User: The target is a toprim domain-containing protein from Sphingomonadales: MFSPAEGRLGLAEGIESAMSAYALTGIPTWATLGNERFGLVAIPESVSDLHLFVDHDSGGDPAAERGRDSYLREGRLIQVRRPNSRGTDWNDELQSWLRRKACR

The starting binder is an antibody Fv: VH: QVQLQQPGAELVKPGASVKLSCKASGYTDTNYSMNWVKQRPGQGLEWIGNIYHDDGQANYNERFKSKATLTVDTSSSTAYMQLSSLTSDDSAVYYCARRAFYDPDEFYWGQGTLVTVSA VL: EIVMTQAAPSVPVTPGESVSISCRSSKSLLLGPGHTLLYWFLQRPGQSPQLLIYRASDRASGVPDRFSGSGSGTAFTLRISRVEAEDVGVYYCLQTRSPRYTFGAGTKLELK

This is the structural model for those sequences.
Amino acid sequence: MFSPAEGRLGLAEGIESAMSAYALTGIPTWATLGNERFGLVAIPESVSDLHLFVDHDSGGDPAAERGRDSYLREGRLIQVRRPNSRGTDWNDELQSWLRRKACR
Amino acid sequence: QVQLQQPGAELVKPGASVKLSCKASGYTDTNYSMNWVKQRPGQGLEWIGNIYHDDGQANYNERFKSKATLTVDTSSSTAYMQLSSLTSDDSAVYYCARRAFYDPDEFYWGQGTLVTVSA
Amino acid sequence: EIVMTQAAPSVPVTPGESVSISCRSSKSLLLGPGHTLLYWFLQRPGQSPQLLIYRASDRASGVPDRFSGSGSGTAFTLRISRVEAEDVGVYYCLQTRSPRYTFGAGTKLELK
Repeated sequence: MFSPAEGRLGLAEGIESAMSAYALTGIPTWATLGNERFGLVAIPESVSDLHLFVDHDSGGDPAAERGRDSYLREGRLIQVRRPNSRGTDWNDELQSWLRRKACR
Repeated sequence: QVQLQQPGAELVKPGASVKLSCKASGYTDTNYSMNWVKQRPGQGLEWIGNIYHDDGQANYNERFKSKATLTVDTSSSTAYMQLSSLTSDDSAVYYCARRAFYDPDEFYWGQGTLVTVSA
Repeated sequence: EIVMTQAAPSVPVTPGESVSISCRSSKSLLLGPGHTLLYWFLQRPGQSPQLLIYRASDRASGVPDRFSGSGSGTAFTLRISRVEAEDVGVYYCLQTRSPRYTFGAGTKLELK
């Protein structure tokens, strides 16, 4: 778990996805440790820019909606981020990015 | 490679509105923002705002909040910026620029649309 | 709002010399290790801007190694070694640390 960086925080379902999102974006990212915990994990009031790093699948869409609804707060931006390809997670996205950089 | 197509020029009358387009093509993913940038002749770059392709969220420079409206049509991979209540101060080149969300070296620019506001 | 300041509006240079262009931000652009959200662009006369440097110090694909970026926090430098005629243009820094991006005012590189 990383501390929020000046009001910016990510939220992902699993530890691997959270670490992958952090590696890709630099946004400190917490893991909910369960799809249903999206929307239940408490987000500090100081977070003004919240990124929901969901899987690109049928489980990720409801999680994004729960998070968007539950975490809404005056002055907070909530941004949903999905991996590019359907059926993938954020570790897949990191691996794709690493392959592209290795080819440079 | 990602390519961004913008119309070359638009001639419009004061007080009218114009809707500028930016069509993306090539191997594009959905994790990007389309940014809009104003440049008056001989002047610097001013960021107007951006819109995220995946969730449609837009962010605006406060100076442009009442001037510009950003939208996206995901089915055609086209982003739009509408400029309202045009005055001579709006005469400028308007660029679109695509920035990948997590791959920061993917920052591509269109060729720009020259908007001329003239009676 | 993060204010970006490029104090020098122009810098004259002789071909073959090295030059540095400075950019300062009103707030830190560091998001995390390896993630300092500062870009450098070159706009040559009559052209669209071209990406040179991302994350303060990483060269974009195809950019010659005589361009280098450095700095962290709030102070940044673009260094151009052995300036060539094709380097003439206006150099802009851009921060993307905030959801609302801001450009510096630009620094014009001119041949003496």

Where do they meet?

Reply: The heavy chain covers a hydrophobic patch around target F53 and reaches R81, N84 and W97. The light chain lies near target R8, G26 and L77. Numbering runs sequentially along each chain; binder residues are marked heavy or light, and all others are the target's. These structures and binding effects are computed, so experiments might disagree.

User: Heavy D29 touches N84, while heavy Y102 contacts L24, W90 and W97 and hydrogen-bonds to E93. Does binding get worse or better with heavy D to Y at position 29 plus heavy Y to F at position 102?

Reply: Worse, the predictions say. No reliable pose emerges, so contacts cannot explain it or single out either swap.

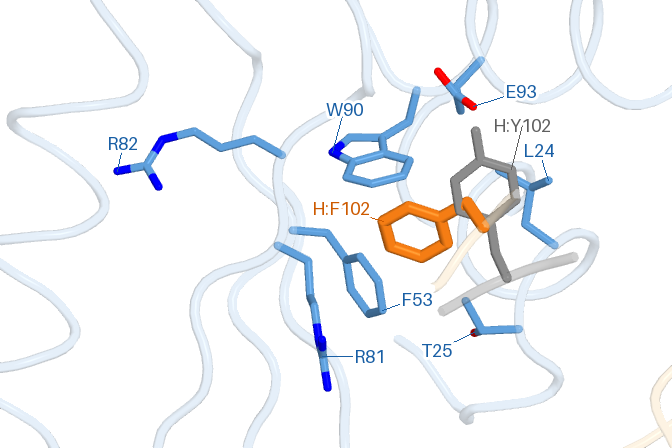
Heavy Y to F at position 102, old side chain gray and new orange, with target residues including L24, W90 and E93 in blue. Here and below, any dashes link polar atoms that lie close in one sampled model; the text goes by what most predictions agree on, which may be fewer bonds.

User: Light H35 rests on T25 and G26 and hydrogen-bonds to the A23 and T25 backbones. Weaker or stronger with light H to T at position 35?

Reply: Weaker, as modelled. Threonine keeps no stable contact, probably being too short.

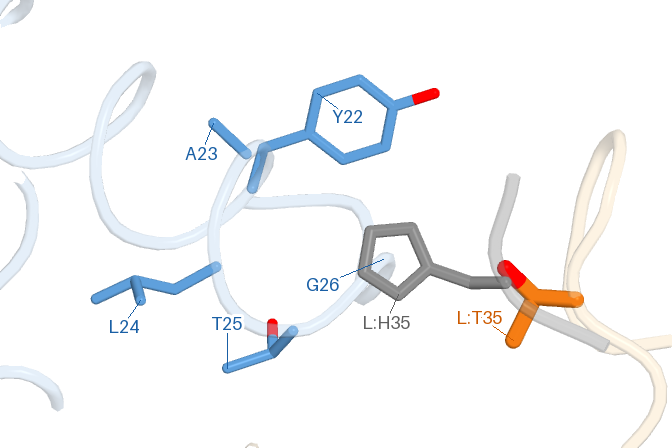
Light H to T at position 35, beside A23, T25 and G26.

User: Heavy N31 hydrogen-bonds to the R82 backbone, and heavy D29 touches N84. Gain, loss or no change from heavy D to Y at position 29 with heavy N to H at position 31?

Reply: A predicted loss. Both contacts survive, tyrosine adds R100, and histidine adds R81 and P83, so the contacts leave the drop unexplained.

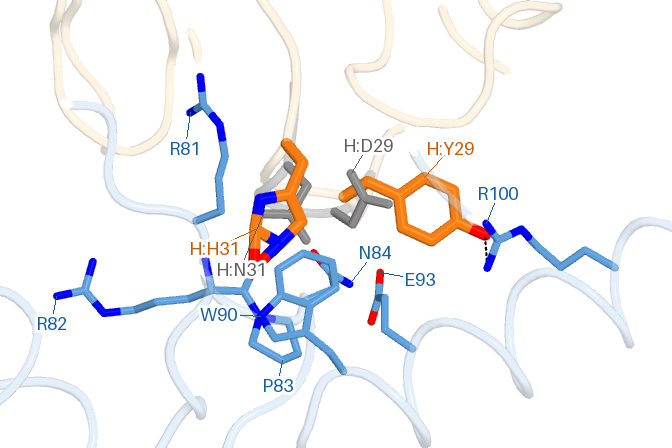
Heavy D to Y at position 29 and N to H at position 31, near R82, N84 and R100.

User: Heavy T30 only grazes N84. Is heavy T to S at position 30 worse than the current lead?

Reply: No, they're predicted to be comparable. Serine hydrogen-bonds to N84 without evident benefit, so the starting design stays.

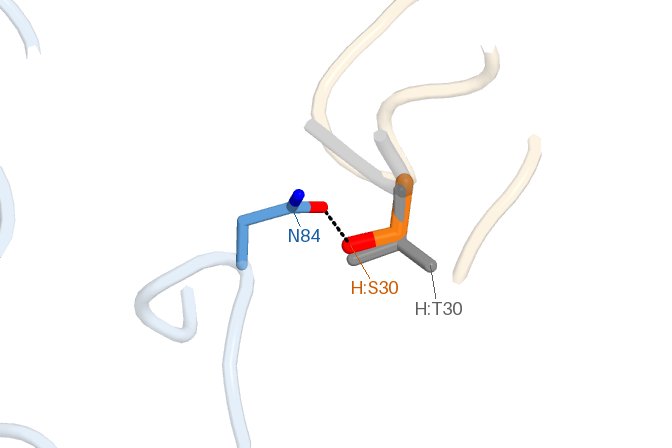
Heavy T to S at position 30, beside N84.

User: Back to light H35, on A23, T25 and G26. Is binding better after light H to F at position 35, or not?

Reply: Better, yes, by prediction, and this becomes the current lead. Phenylalanine gives up the hydrogen bonds but lies against L24, T25 and G26, suggesting that ring packing matters more here.

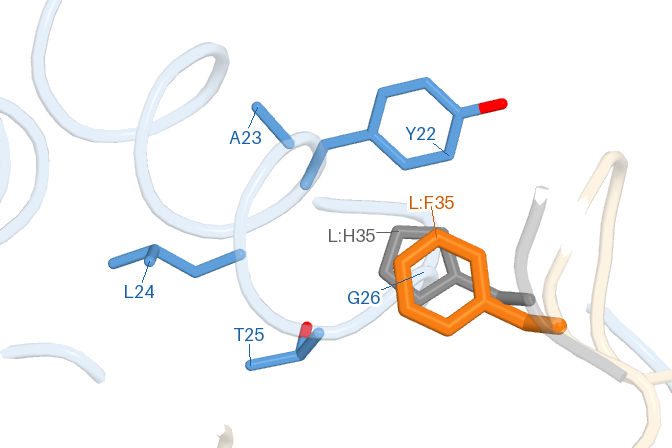
Light H to F at position 35, beside L24, T25 and G26.

User: Heavy Y52 leans on R81, and light L31 on R8, G26 and I27. Can I order heavy Y to L at position 52 with light L to Y at position 31 without losing binding?

Reply: No, binding is expected to drop. Heavy L52 meets Q79 instead, and light Y31 contacts R8 and I27. Heavy D54 and heavy D55 lose their salt bridges to R81, which may contribute.

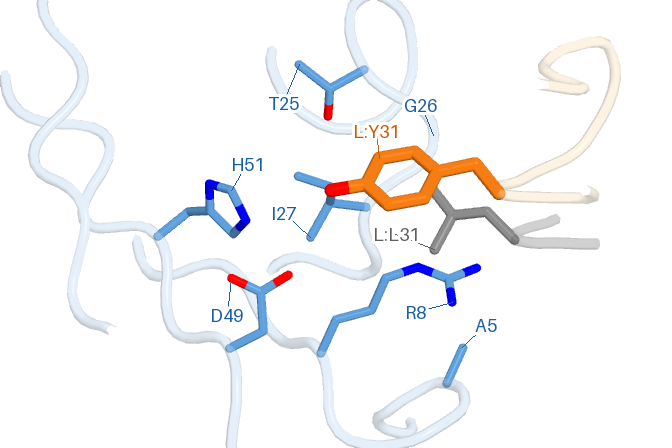
Light L to Y at position 31, near R8, G26 and I27.

User: Heavy F101 nestles among T25, H51, F53 and R81. Does binding get worse or better with heavy F to M at position 101?

Reply: Far worse, the predictions say, with no dependable pose. A flexible chain may be unable to replace the flat ring.

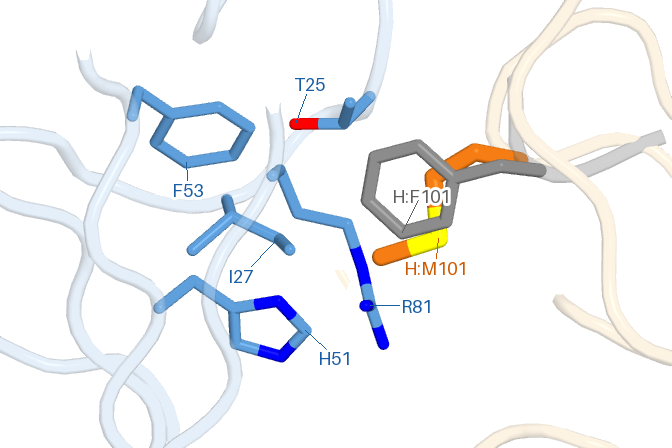
Heavy F to M at position 101, overlaid on the earlier pose with T25, H51, F53 and R81.

User: Light L31 still touches R8, G26 and I27. Weaker or stronger with light L to W at position 31?

Reply: Weaker, as modelled. Tryptophan keeps those neighbours and hydrogen-bonds to R8 and T25, but heavy D54 loses R81 and heavy D55 loses V80. Its bulk may shift the binder.

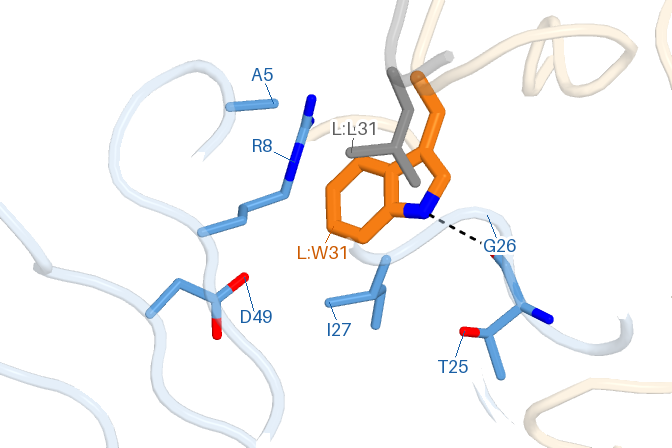
Light L to W at position 31, near R8, T25 and I27.

User: Gain, loss or no change from heavy F to W at position 101, where phenylalanine meets T25, H51, F53 and R81?

Reply: A large predicted loss. Tryptophan retains only R81, and is probably too big for the pocket.

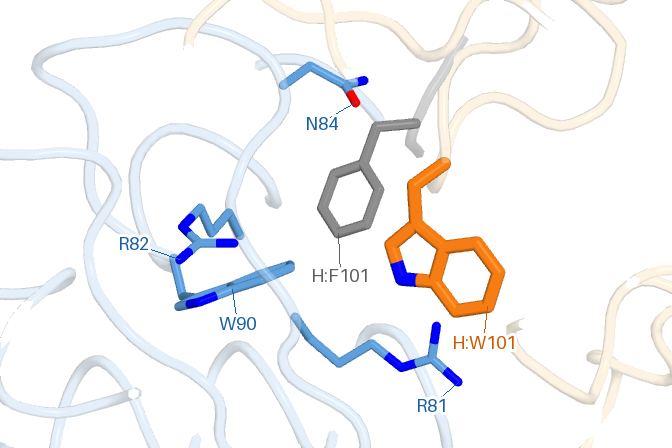
Heavy F to W at position 101, with the old binder overlaid on the new pose near R81, N84 and W90.

User: Heavy N59 just brushes L77 and Q79. Is heavy N to V at position 59 worse than the current lead?

Reply: No, it's predicted to be far better, and joins light F35 in the current lead. Valine settles against L77, plausibly a better nonpolar match. Heavy D54 also moves its salt bridge from R81 to R82.

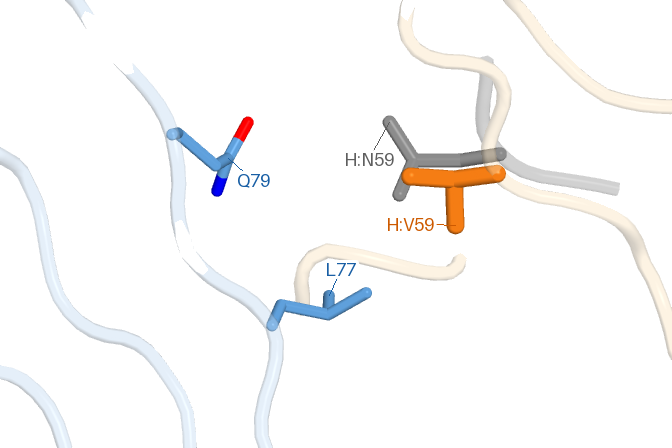
Heavy N to V at position 59, beside L77 and Q79.

User: Heavy N31 holds the R82 backbone. Is binding better after heavy N to Y at position 31, or not?

Reply: Not. It's computed to be much worse. Tyrosine engages R81 instead, while heavy D29 loses N84 and heavy D54 loses R82. The large ring may displace these loops.

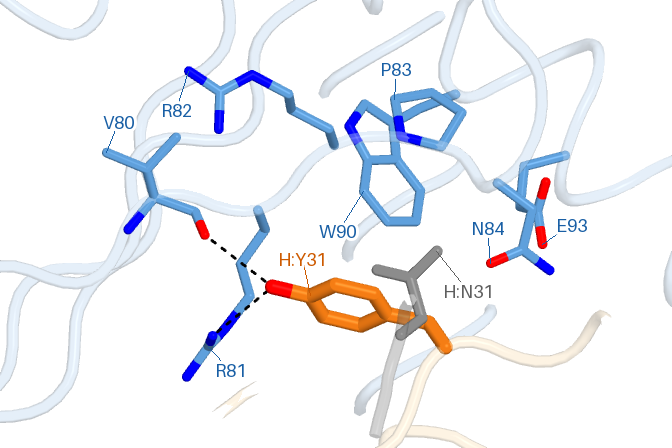
Heavy N to Y at position 31, near R81, R82 and N84.

User: Heavy D103 touches W97 and pairs with K101; light R55 skims L24. Can I order heavy D to Y at position 103 with light R to M at position 55 without losing binding?

Reply: No, binding is expected to fall sharply. Tyrosine reaches E93, W97 and R100, while methionine finds no lasting partner. The heavy chain's salt bridges to K101 vanish, a possible cause, though neither swap is isolated.

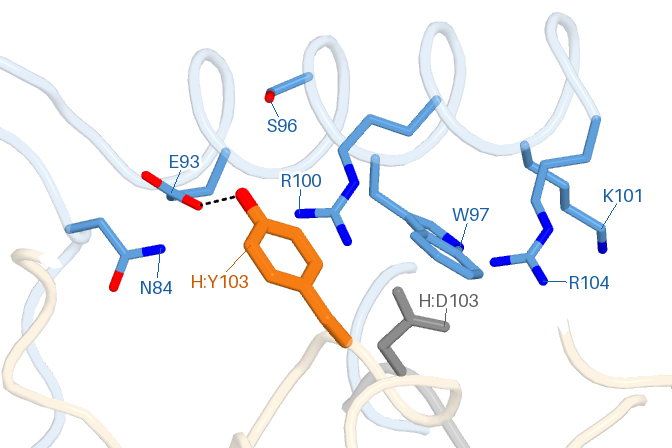
Heavy D to Y at position 103, near E93, W97, R100 and K101.

User: Light L31 now rests on G26 and I27. Does binding get worse or better with light L to Y at position 31 alone?

Reply: Worse, by prediction. Light Y31 adds packing and a backbone hydrogen bond to R8, but light R97 loses its own bond to R8, perhaps a poor trade.

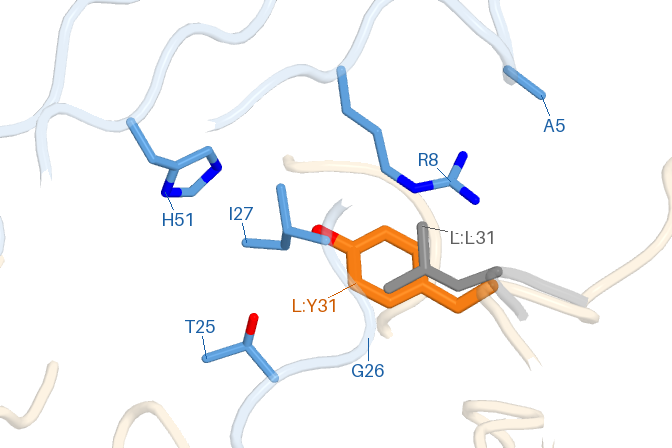
Light L to Y at position 31, beside R8, G26 and I27.

User: Heavy D29 sits on N84, and light L31 on G26 and I27. Weaker or stronger with heavy D to F at position 29 plus light L to F at position 31?

Reply: Much weaker, as modelled. Heavy F29 has no stable contact, and light F31 adds R8. Heavy V59 leaves L77, suggesting that the pair unsettles the wider interface.

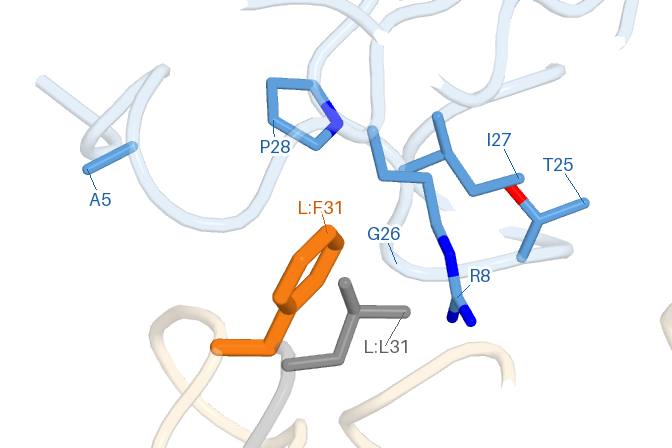
Light L to F at position 31, near R8, G26 and I27.

User: Neither heavy A100 nor light G32 consistently touches the target. Gain, loss or no change from heavy A to H at position 100 with light G to S at position 32?

Reply: A predicted gain, despite lost salt bridges to K101, and both enter the current lead. Serine contacts Y22 and hydrogen-bonds to the G26 backbone, while histidine makes no regular contact. Their contributions remain unseparated.

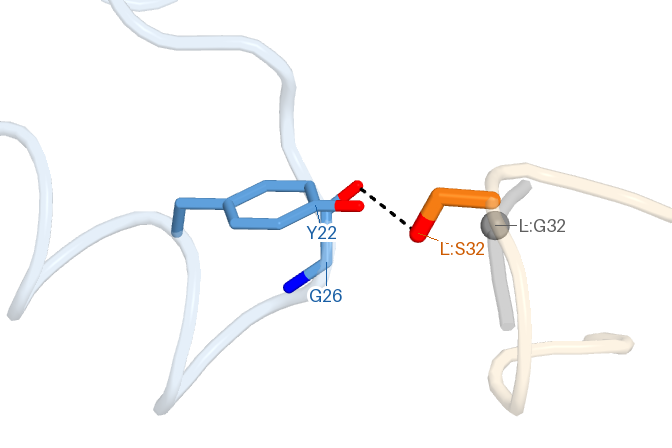
Light G to S at position 32, beside Y22 and G26.

User: Light F35 covers L24, T25 and G26. Is light F to Y at position 35 worse than the current lead?

Reply: No, they're comparable in predicted binding, so phenylalanine stays. Tyrosine trades L24 for a hydrogen bond to the A23 backbone. Either ring seems to serve over T25 and G26.

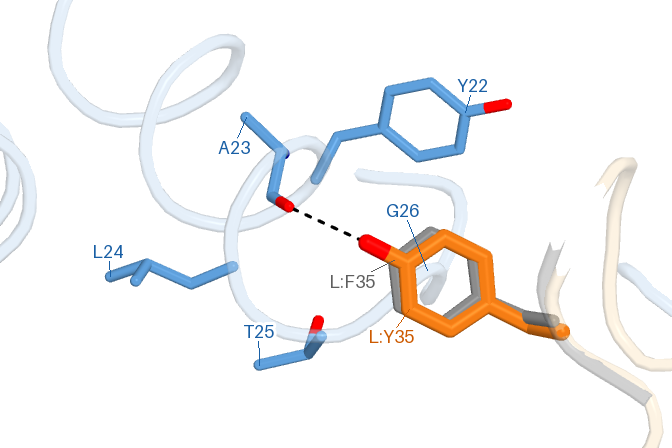
Light F to Y at position 35, beside A23, T25 and G26.

User: Which design comes out best, and what does this target want?

Reply: The best carries heavy V59, heavy H100, light S32 and light F35, and is predicted to bind far better than the start: VH: QVQLQQPGAELVKPGASVKLSCKASGYTDTNYSMNWVKQRPGQGLEWIGNIYHDDGQAVYNERFKSKATLTVDTSSSTAYMQLSSLTSDDSAVYYCARRHFYDPDEFYWGQGTLVTVSA VL: EIVMTQAAPSVPVTPGESVSISCRSSKSLLLSPGFTLLYWFLQRPGQSPQLLIYRASDRASGVPDRFSGSGSGTAFTLRISRVEAEDVGVYYCLQTRSPRYTFGAGTKLELK

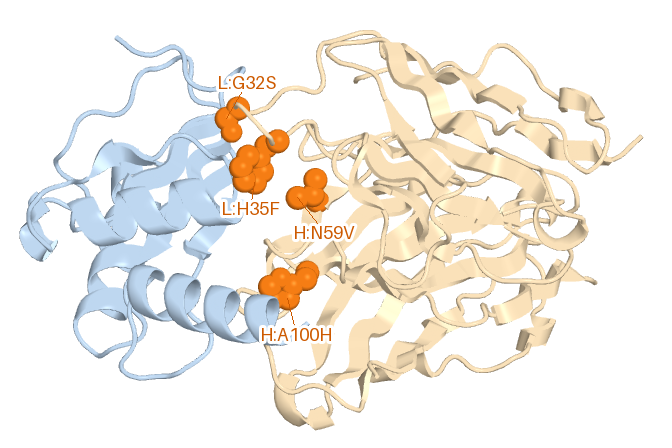
The final complex, target pale blue and binder pale orange, with changed side chains as orange spheres.

The predictions favor close fit over added bulk: phenylalanine at heavy 101 against H51 and F53, a small nonpolar valine at heavy 59 against L77, and phenylalanine or tyrosine at light 35 over T25 and G26. Light S32 and heavy H100 are favored as a pair.

Around these, the best design keeps heavy Y102 against W90 and E93, heavy N31 on the R82 backbone, heavy Y52 on R81, heavy D103 on W97, and acids at heavy 54 and 55 facing R82 and R81, though most of these are not tested alone.

The predictions disfavor methionine or tryptophan at heavy 101, threonine at light 35, tyrosine at heavy 31, and aromatic replacements for light L31, even when those rings add local contacts.